A phenylalanine on a strand of Immunity protein 35, from Actinomycetes, was the most distinctive residue of the site, offering an aromatic ring close to a pair of acidic loop residues. The binder was a 93-residue miniprotein. All structures and binding outcomes here were computed, and none was measured.

Target, possibly a single domain: MLPAEFRGRPRPREVVEVVEMTDLVRSWREEISRLDPRLRELVITADHGDFWHLSFDLGEVSHEAISGDLETFAFVDETGYFEDEVPAAGVPQRVVQLFA

Starting binder: MRRLVKTVEANGEEYEIWIRVILGRYEEEDVTYVSGGAVMFLVLFPVGSKKGILLAYKNFPPGTTEEEIEEAMDEIAEIAEENAEEIAKEALQ

This is the structural model for those sequences.
């Protein structure tokens, strides 16, 4: 694969993934608020390093998820909870359950 | 990548110990190297459940080969198989 600087622009897949994640976060934010109005202040952060690393924060409570493909997500937190293969569409309900 | 290590019984219920490897972001289609890194989880699941207890994890940096990951999976699988009942009991306390 040619480096991005060799062509002077971002690779197409990276652009698609950023757009997809941005759309997912917006959609998730809207759905979470509809499912549980107490979570309307929930902050969703997405970091696109080696993995898509997601943080869902309400006050001092935080839950995290990771994904390599934007199709399924694994929730992993400090309490030792693990839930794999959560589809993108299922993330809002899971987040509501985790903050219940 | 997923691998069943062992089924164990604890407190009258059946559990499965699994290895789950999640690959990081990749640059192209099929490659023999993990270009975005990987994370390997060892997890205890009640049989038939997607909700489990994280037992251990290991991160792999970008550039780790699939062969190196398979070797790590073999190593943790052997340890987990040999100690499955103890690991499950401690996790379920």
């Amino acid at each position: 694969m040619l480096p991005a600087e060799f062509r002077g622009r971002p690779r197409p897949r990276e652009v698609v993934e950023v757009v997809e994640m941005t759309d997912l976060v917006r959609s998730w934010r809207e759905e979470i608020s509809r499912l549980d109005p107490r979570l309307r202040e929930l902050v969703i952060t997405a970091d696109h390093g080696d993995f898509w690393h997601l943080s869902f924060d309400l006050g001092e409570v935080s839950h995290e998820a990771i994904s390599g493909d934007l199709e399924t997500f694994a929730f992993v937190d400090e309490t030792g909870y693990f839930e794999d293969e959560v589809p993108a569409a299922g993330v809002p309900q899971r987040v509501v359950q985790l903050f219940a | 990548m997923r691998r069943l290590v062992k089924t164990v019984e604890a407190n009258g219920e059946e559990y499965e110990i699994w290895i789950r490897v999640i690959l990081g972001r990749y640059e192209e289609e099929d490659v023999t190297y993990v270009s975005g890194g990987a994370v390997m989880f060892l997890v205890l699941f009640p049989v038939g459940s997607k909700k489990g207890i994280l037992l251990a994890y290991k991160n792999f940096p970008p550039g780790t080969t699939e062969e190196e990951i398979e070797e790590a999976m073999d190593e943790i699988a052997e340890i987990a198989e040999e100690n499955a009942e103890e690991i499950a009991k401690e996790a379920l306390q």

The binder's Phe41, Val43, Phe45 and Leu54 gathered around that phenylalanine, the target's Phe82. Its Arg2 and Arg20 paired with the target's Glu85 and Asp84, respectively. Each round edited the template, the best design so far, and was compared with it.

## Round 1

Binder leucine 23, which grazed target Phe51 and Gly68, was changed to isoleucine, and proline 62, which grazed target Asp50, to leucine. The predicted verdict was an impaired binder. Ile23 kept only Gly68, Leu62 had no steady partner, and binder Arg25 lost its hydrogen bonds to the target. Removing the rigid proline may have unsettled its loop.

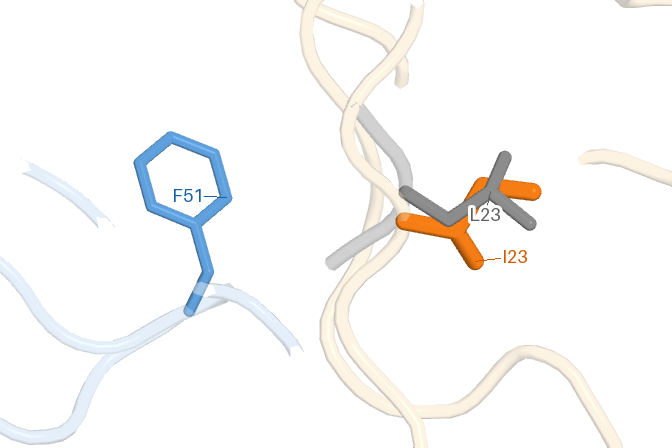
Leucine 23 to isoleucine near target Phe51, with the old side chain gray, the new one orange and the target blue. Only one of the repeated predictions is pictured each time, with dashes for its possible hydrogen bonds; some don't hold up in repeat predictions, and the text doesn't count them.

## Round 2

Binder arginine 25 became glutamate, and glycine 37 became lysine. The arginine had paired with target Glu17 and lain against the loop around Asp50, while the glycine brushed target Phe51. The modelled grip loosened. The binder shifted and Glu25 made no lasting contact, plausibly because an acid suited this acidic patch poorly.

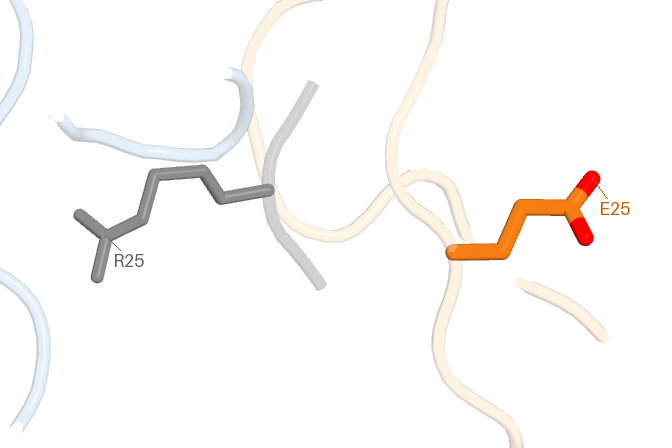
Arginine 25 to glutamate, with the old binder laid onto the new pose.

## Round 3

The binder edits were alanine 38 to lysine and valine 39 to isoleucine, at strand positions touching target Phe51, the alanine only faintly. Together they were predicted to reduce affinity. Ile39 still met the ring, but Lys38 did not, and the pose moved. Added bulk may have been hard to accommodate.

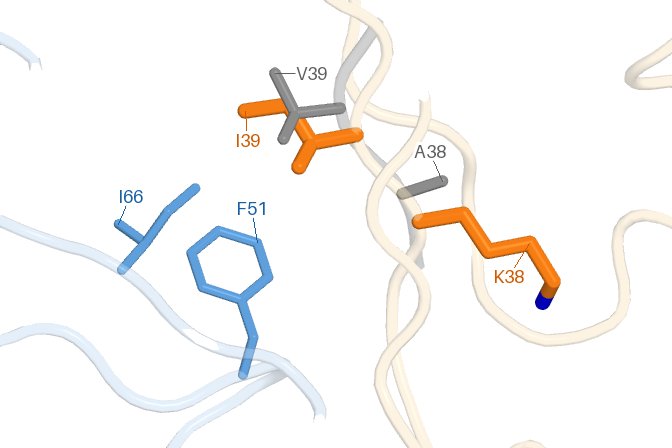
Alanine 38 to lysine and valine 39 to isoleucine, with target Phe51 and Ile66.

## Round 4

Binder tyrosine 26, which had no steady partner, and alanine 38, at the edge of target Phe51, were each changed to glutamine. Computed binding was weaker than the template's. Neither gained a contact, and the shifted binder lost part of Arg25's hold, again hinting that position 38 had little room.

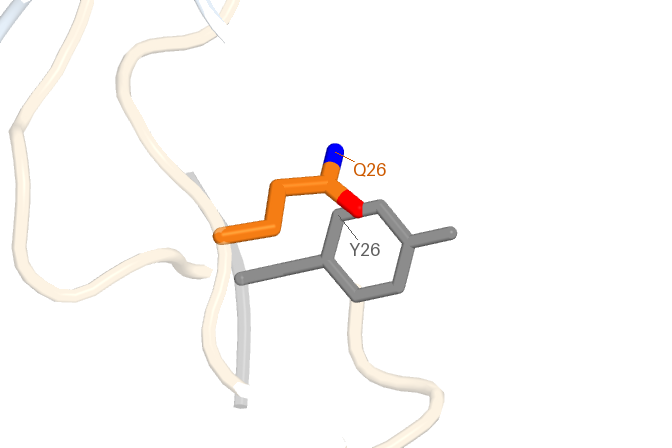
Tyrosine 26 to glutamine, with the old binder laid onto the new pose.

## Round 5

Binder arginine 25, the partner of target Glu17, became aspartate, and leucine 54, resting on target Gly80 and Phe82, became methionine. The prediction was an impaired binder. In a shifted pose, Met54 also reached target Val76. Asp25 paired with target Arg13 but lay near Glu17, where repulsion may have offset the gains.

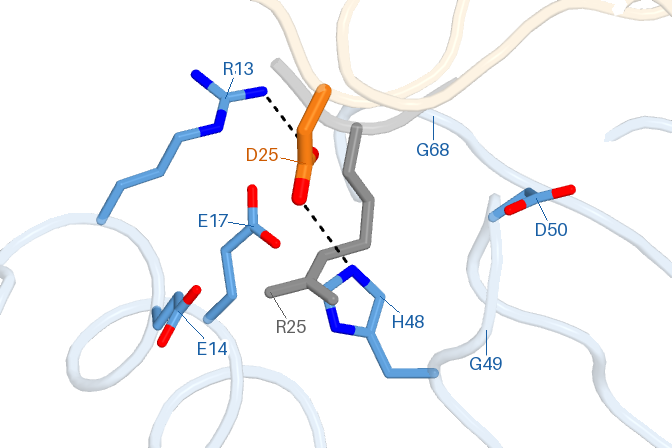
Arginine 25 to aspartate, with target Arg13, Glu17, His48 and Asp50.

## Round 6

Binder isoleucine 22, lightly touching target Phe51, Ile66, Ala74 and Asp84, became histidine, and glycine 37, beside target Phe51, became alanine. The grip was predicted to slacken. His22 hydrogen-bonded to Asp84 and Ala37 met target Asp50, but the binder moved. A polar ring probably fitted this largely hydrophobic spot less well.

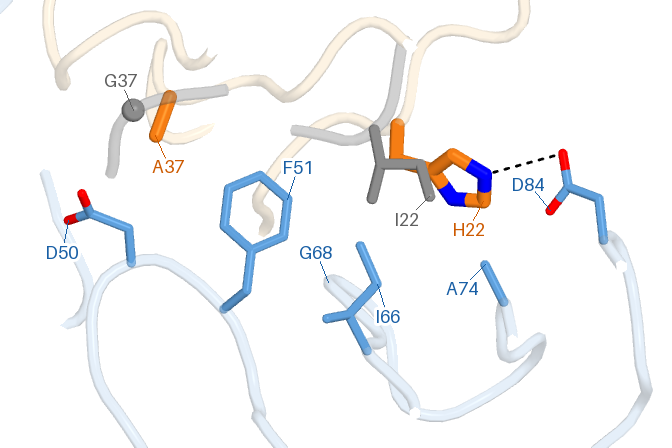
Isoleucine 22 to histidine and glycine 37 to alanine, with target Asp50, Phe51, Ile66 and Asp84.

## Round 7

Binder isoleucine 22, over the same patch, was changed to lysine, and proline 62, near target Asp50, to alanine. Predicted affinity fell. The pose shifted, with Lys22 forming a salt bridge to target Asp84 and a hydrogen bond to Thr72. New polar bonds again seemed a poor exchange for hydrophobic contact.

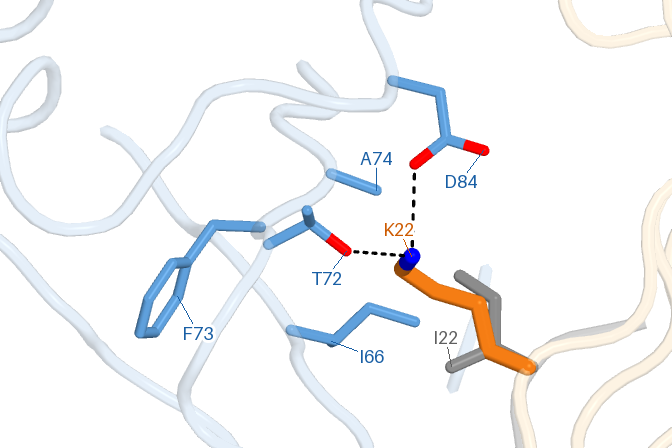
Isoleucine 22 to lysine, with target Ile66, Thr72 and Asp84 and the old binder laid onto the new pose.

## Round 8

Binder phenylalanine 45, which leaned on target Phe82, became arginine, and glycine 52, hydrogen-bonded to that residue's backbone, became alanine. Modelled binding was far weaker, and no reliable placement emerged. Losing the phenyl ring or crowding the paired backbones could each have been responsible.

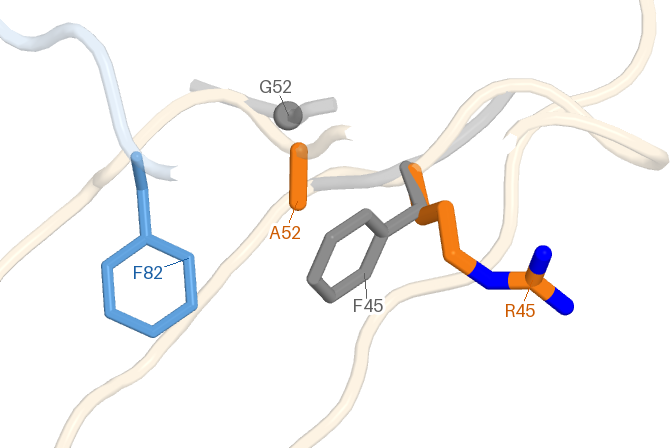
Phenylalanine 45 to arginine and glycine 52 to alanine, laid onto the template's pose beside target Phe82.

## Round 9

Binder alanine 38, skimming target Phe51, became lysine, and leucine 54, against target Gly80 and Phe82, became isoleucine. The computed verdict was a severely impaired binder. Ile54 kept those partners and added Val76, but the pose shifted and binder Arg25 lost its salt bridge. Since round 3 also had Lys38, isoleucine's branch near the backbone may have deepened the loss.

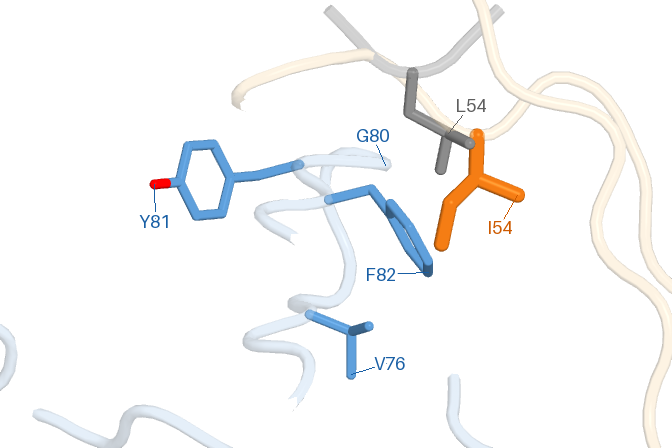
Leucine 54 to isoleucine, with target Val76, Gly80 and Phe82.

## Round 10

Binder lysine 51, lying along target Glu83, became glutamate, and proline 62, bordering target Asp50, became asparagine. The predicted grip loosened greatly, and the binder could not be placed with confidence. Facing one acid with another was a likely cause, although every variant lacking Pro62 had fared poorly.

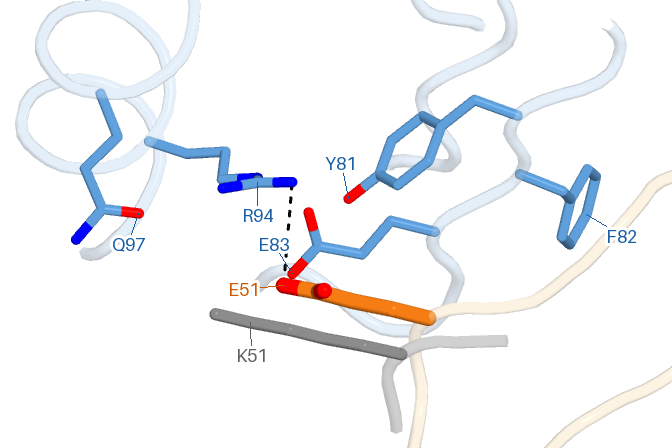
Lysine 51 to glutamate, with target Phe82, Glu83 and Arg94.

## Round 11

Binder arginine 20 became leucine, and glycine 36 became glutamine. The arginine had rested on target Phe82 while pairing with Asp84, and the glycine had grazed target Asp50 and Phe51. The edits were predicted to reduce affinity sharply, leaving the binding mode uncertain. Leucine could not supply the salt bridge, and glutamine may have strained the loop.

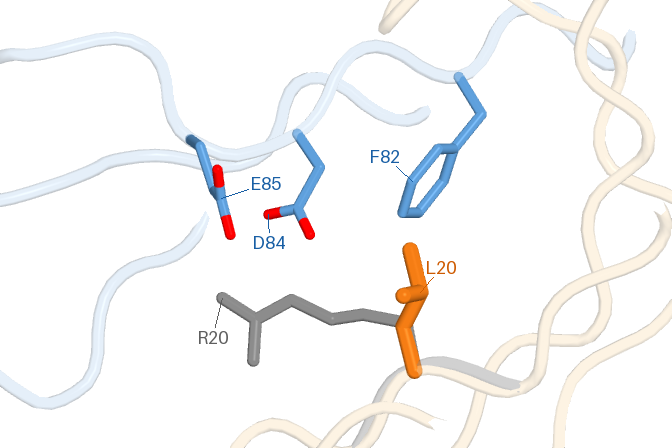
Arginine 20 to leucine, laid onto the template's pose with target Phe82, Asp84 and Glu85.

## Round 12

The binder edits were tryptophan 18 to arginine, in a strand, and isoleucine 76 to leucine, in the helix. Neither old residue had steady target contact. Computed binding was stronger, and both edits entered the template.

The new residues also stayed clear of the target, so any effect was presumably indirect. Binder Arg2 added a salt bridge to target Asp84, and binder Lys50 bonded to that residue's backbone. Binder Arg25 lost several contacts, suggesting they were dispensable.

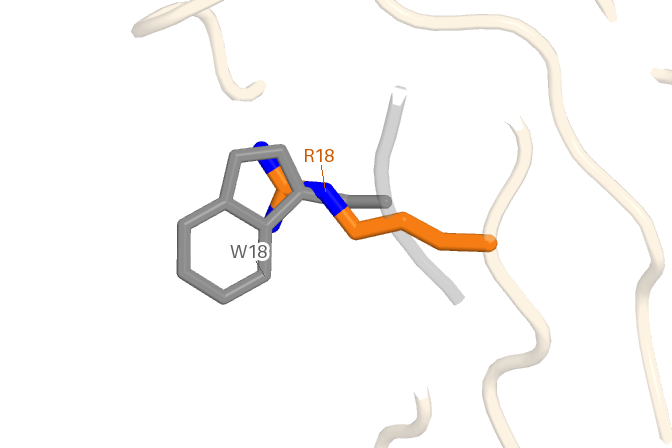
Tryptophan 18 to arginine, with no target residue close enough to draw.

## Round 13

Binder phenylalanine 41 became isoleucine, and phenylalanine 45 became tyrosine. Both rings had pressed against target Phe82. The prediction was a badly impaired binder, with no trustworthy pose. The cluster apparently tolerated little change, whether the lost ring or the added hydroxyl was at fault.

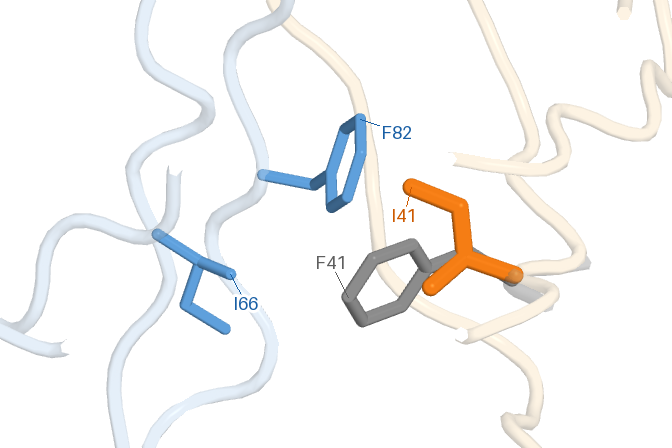
Phenylalanine 41 to isoleucine, laid onto the template's pose with target Ile66 and Phe82.

## Round 14

Binder valine 39, against target Phe51, and phenylalanine 41, against target Phe82, were each changed to alanine. The modelled grip became much looser. The binder moved, and although Ala39 still met Phe51, Ala41 scarcely reached Phe82. The short side chains probably left the hydrophobic interface underfilled.

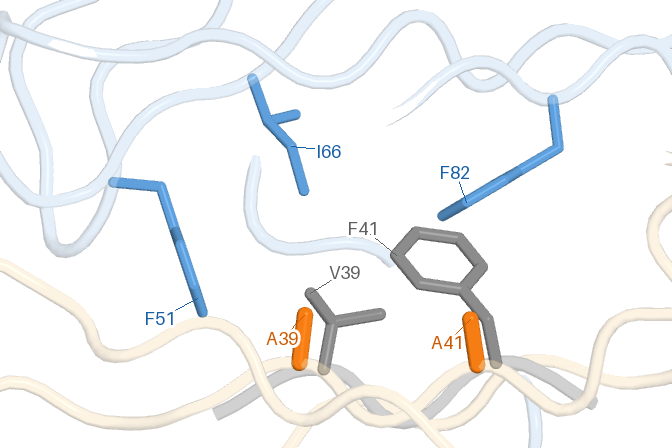
Valine 39 and phenylalanine 41 to alanine, with target Phe51, Ile66 and Phe82.

## Round 15

Binder arginine 2, bridging target Asp84 and Glu85, became lysine, and alanine 38, skirting target Phe51, became asparagine. Predicted affinity dropped steeply. Lys2 retained only Glu85, and Asn38 had no stable partner. Arginine's broad charged group may have spanned the acids better, though position 38 had also grown again.

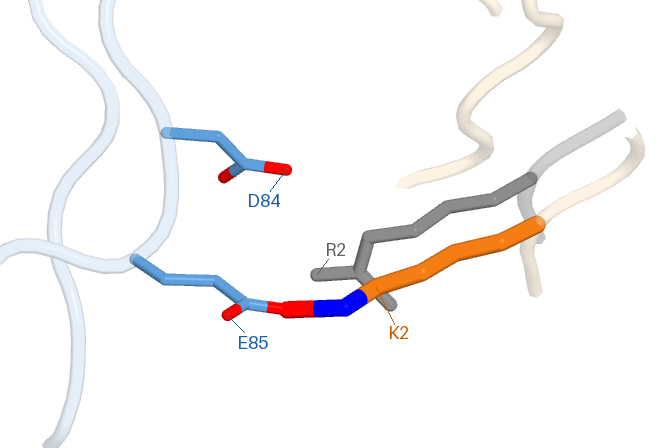
Arginine 2 to lysine, with target Asp84 and Glu85.

## Round 16

Binder alanine 38, just touching target Phe51, became glycine, and isoleucine 69, a helix residue without steady target contact, became valine. Modelled binding was stronger than the template's, and both edits were carried forward.

Their own contacts were unchanged, but binder Val39 and Phe41 now reached target Ile66, and binder Ser35 hydrogen-bonded to target Asp50. Glycine may have let the strand settle, consistent with the losses accompanying larger residues there, although Val69 could have contributed.

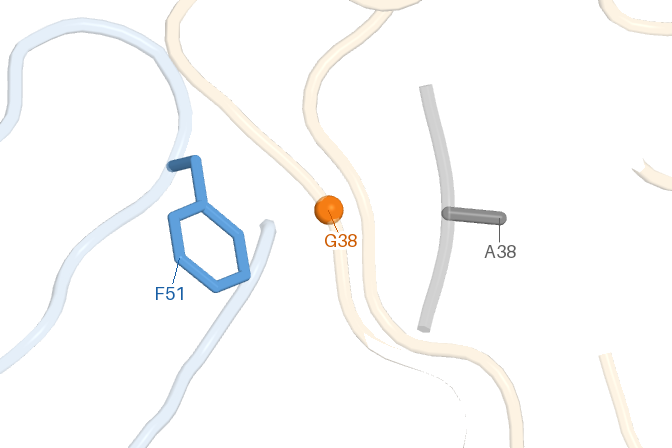
Alanine 38 to glycine, beside target Phe51.

## Round 17

Binder arginine 2, paired with target Asp84 and Glu85, became phenylalanine, and isoleucine 22, now seated on target Phe51, Ile66 and Ser67, became tryptophan. The computed verdict was an impaired binder. Phe2 formed no salt bridges. Trp22 reached target Ala74 and Phe82, but binder Val39 and Leu54 each lost a hydrophobic partner, perhaps through crowding.

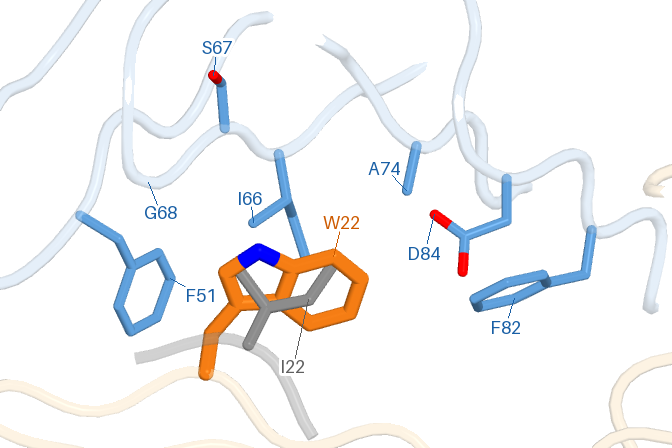
Isoleucine 22 to tryptophan, with target Phe51, Ile66, Ala74 and Phe82.

## What the predictions favored

The best design came from round 16 and carried Arg18, Gly38, Val69 and Leu76. It had a confidently modelled interface and was predicted to bind far better than the start.

Final binder: MRRLVKTVEANGEEYEIRIRVILGRYEEEDVTYVSGGGVMFLVLFPVGSKKGILLAYKNFPPGTTEEEVEEAMDELAEIAEENAEEIAKEALQ

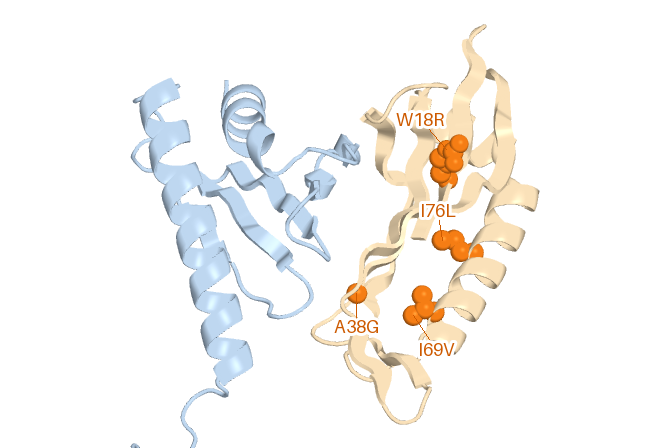
The final complex, with the target pale blue, the binder pale orange and side chains differing from the start as orange spheres.

Because edits came in pairs, individual preferences remained inferences. The predictions favored surrounding target Phe82 with binder Phe41, Val43, Phe45 and Leu54, while Gly52 and Leu54 hydrogen-bonded to the target strand's backbone. Target Phe51 and Ile66 suited medium-sized aliphatic residues at binder positions 22 and 39, with glycine at 38. The target's acidic run from Glu83 to Glu85 suited arginines at binder positions 2 and 20 and lysines at 50 and 51.

The predictions disfavored acids at binder positions 25 and 51, polar or very bulky residues at 22, larger residues at 36 to 38, and replacing Pro62, either phenylalanine on target Phe82 or the arginines facing Asp84.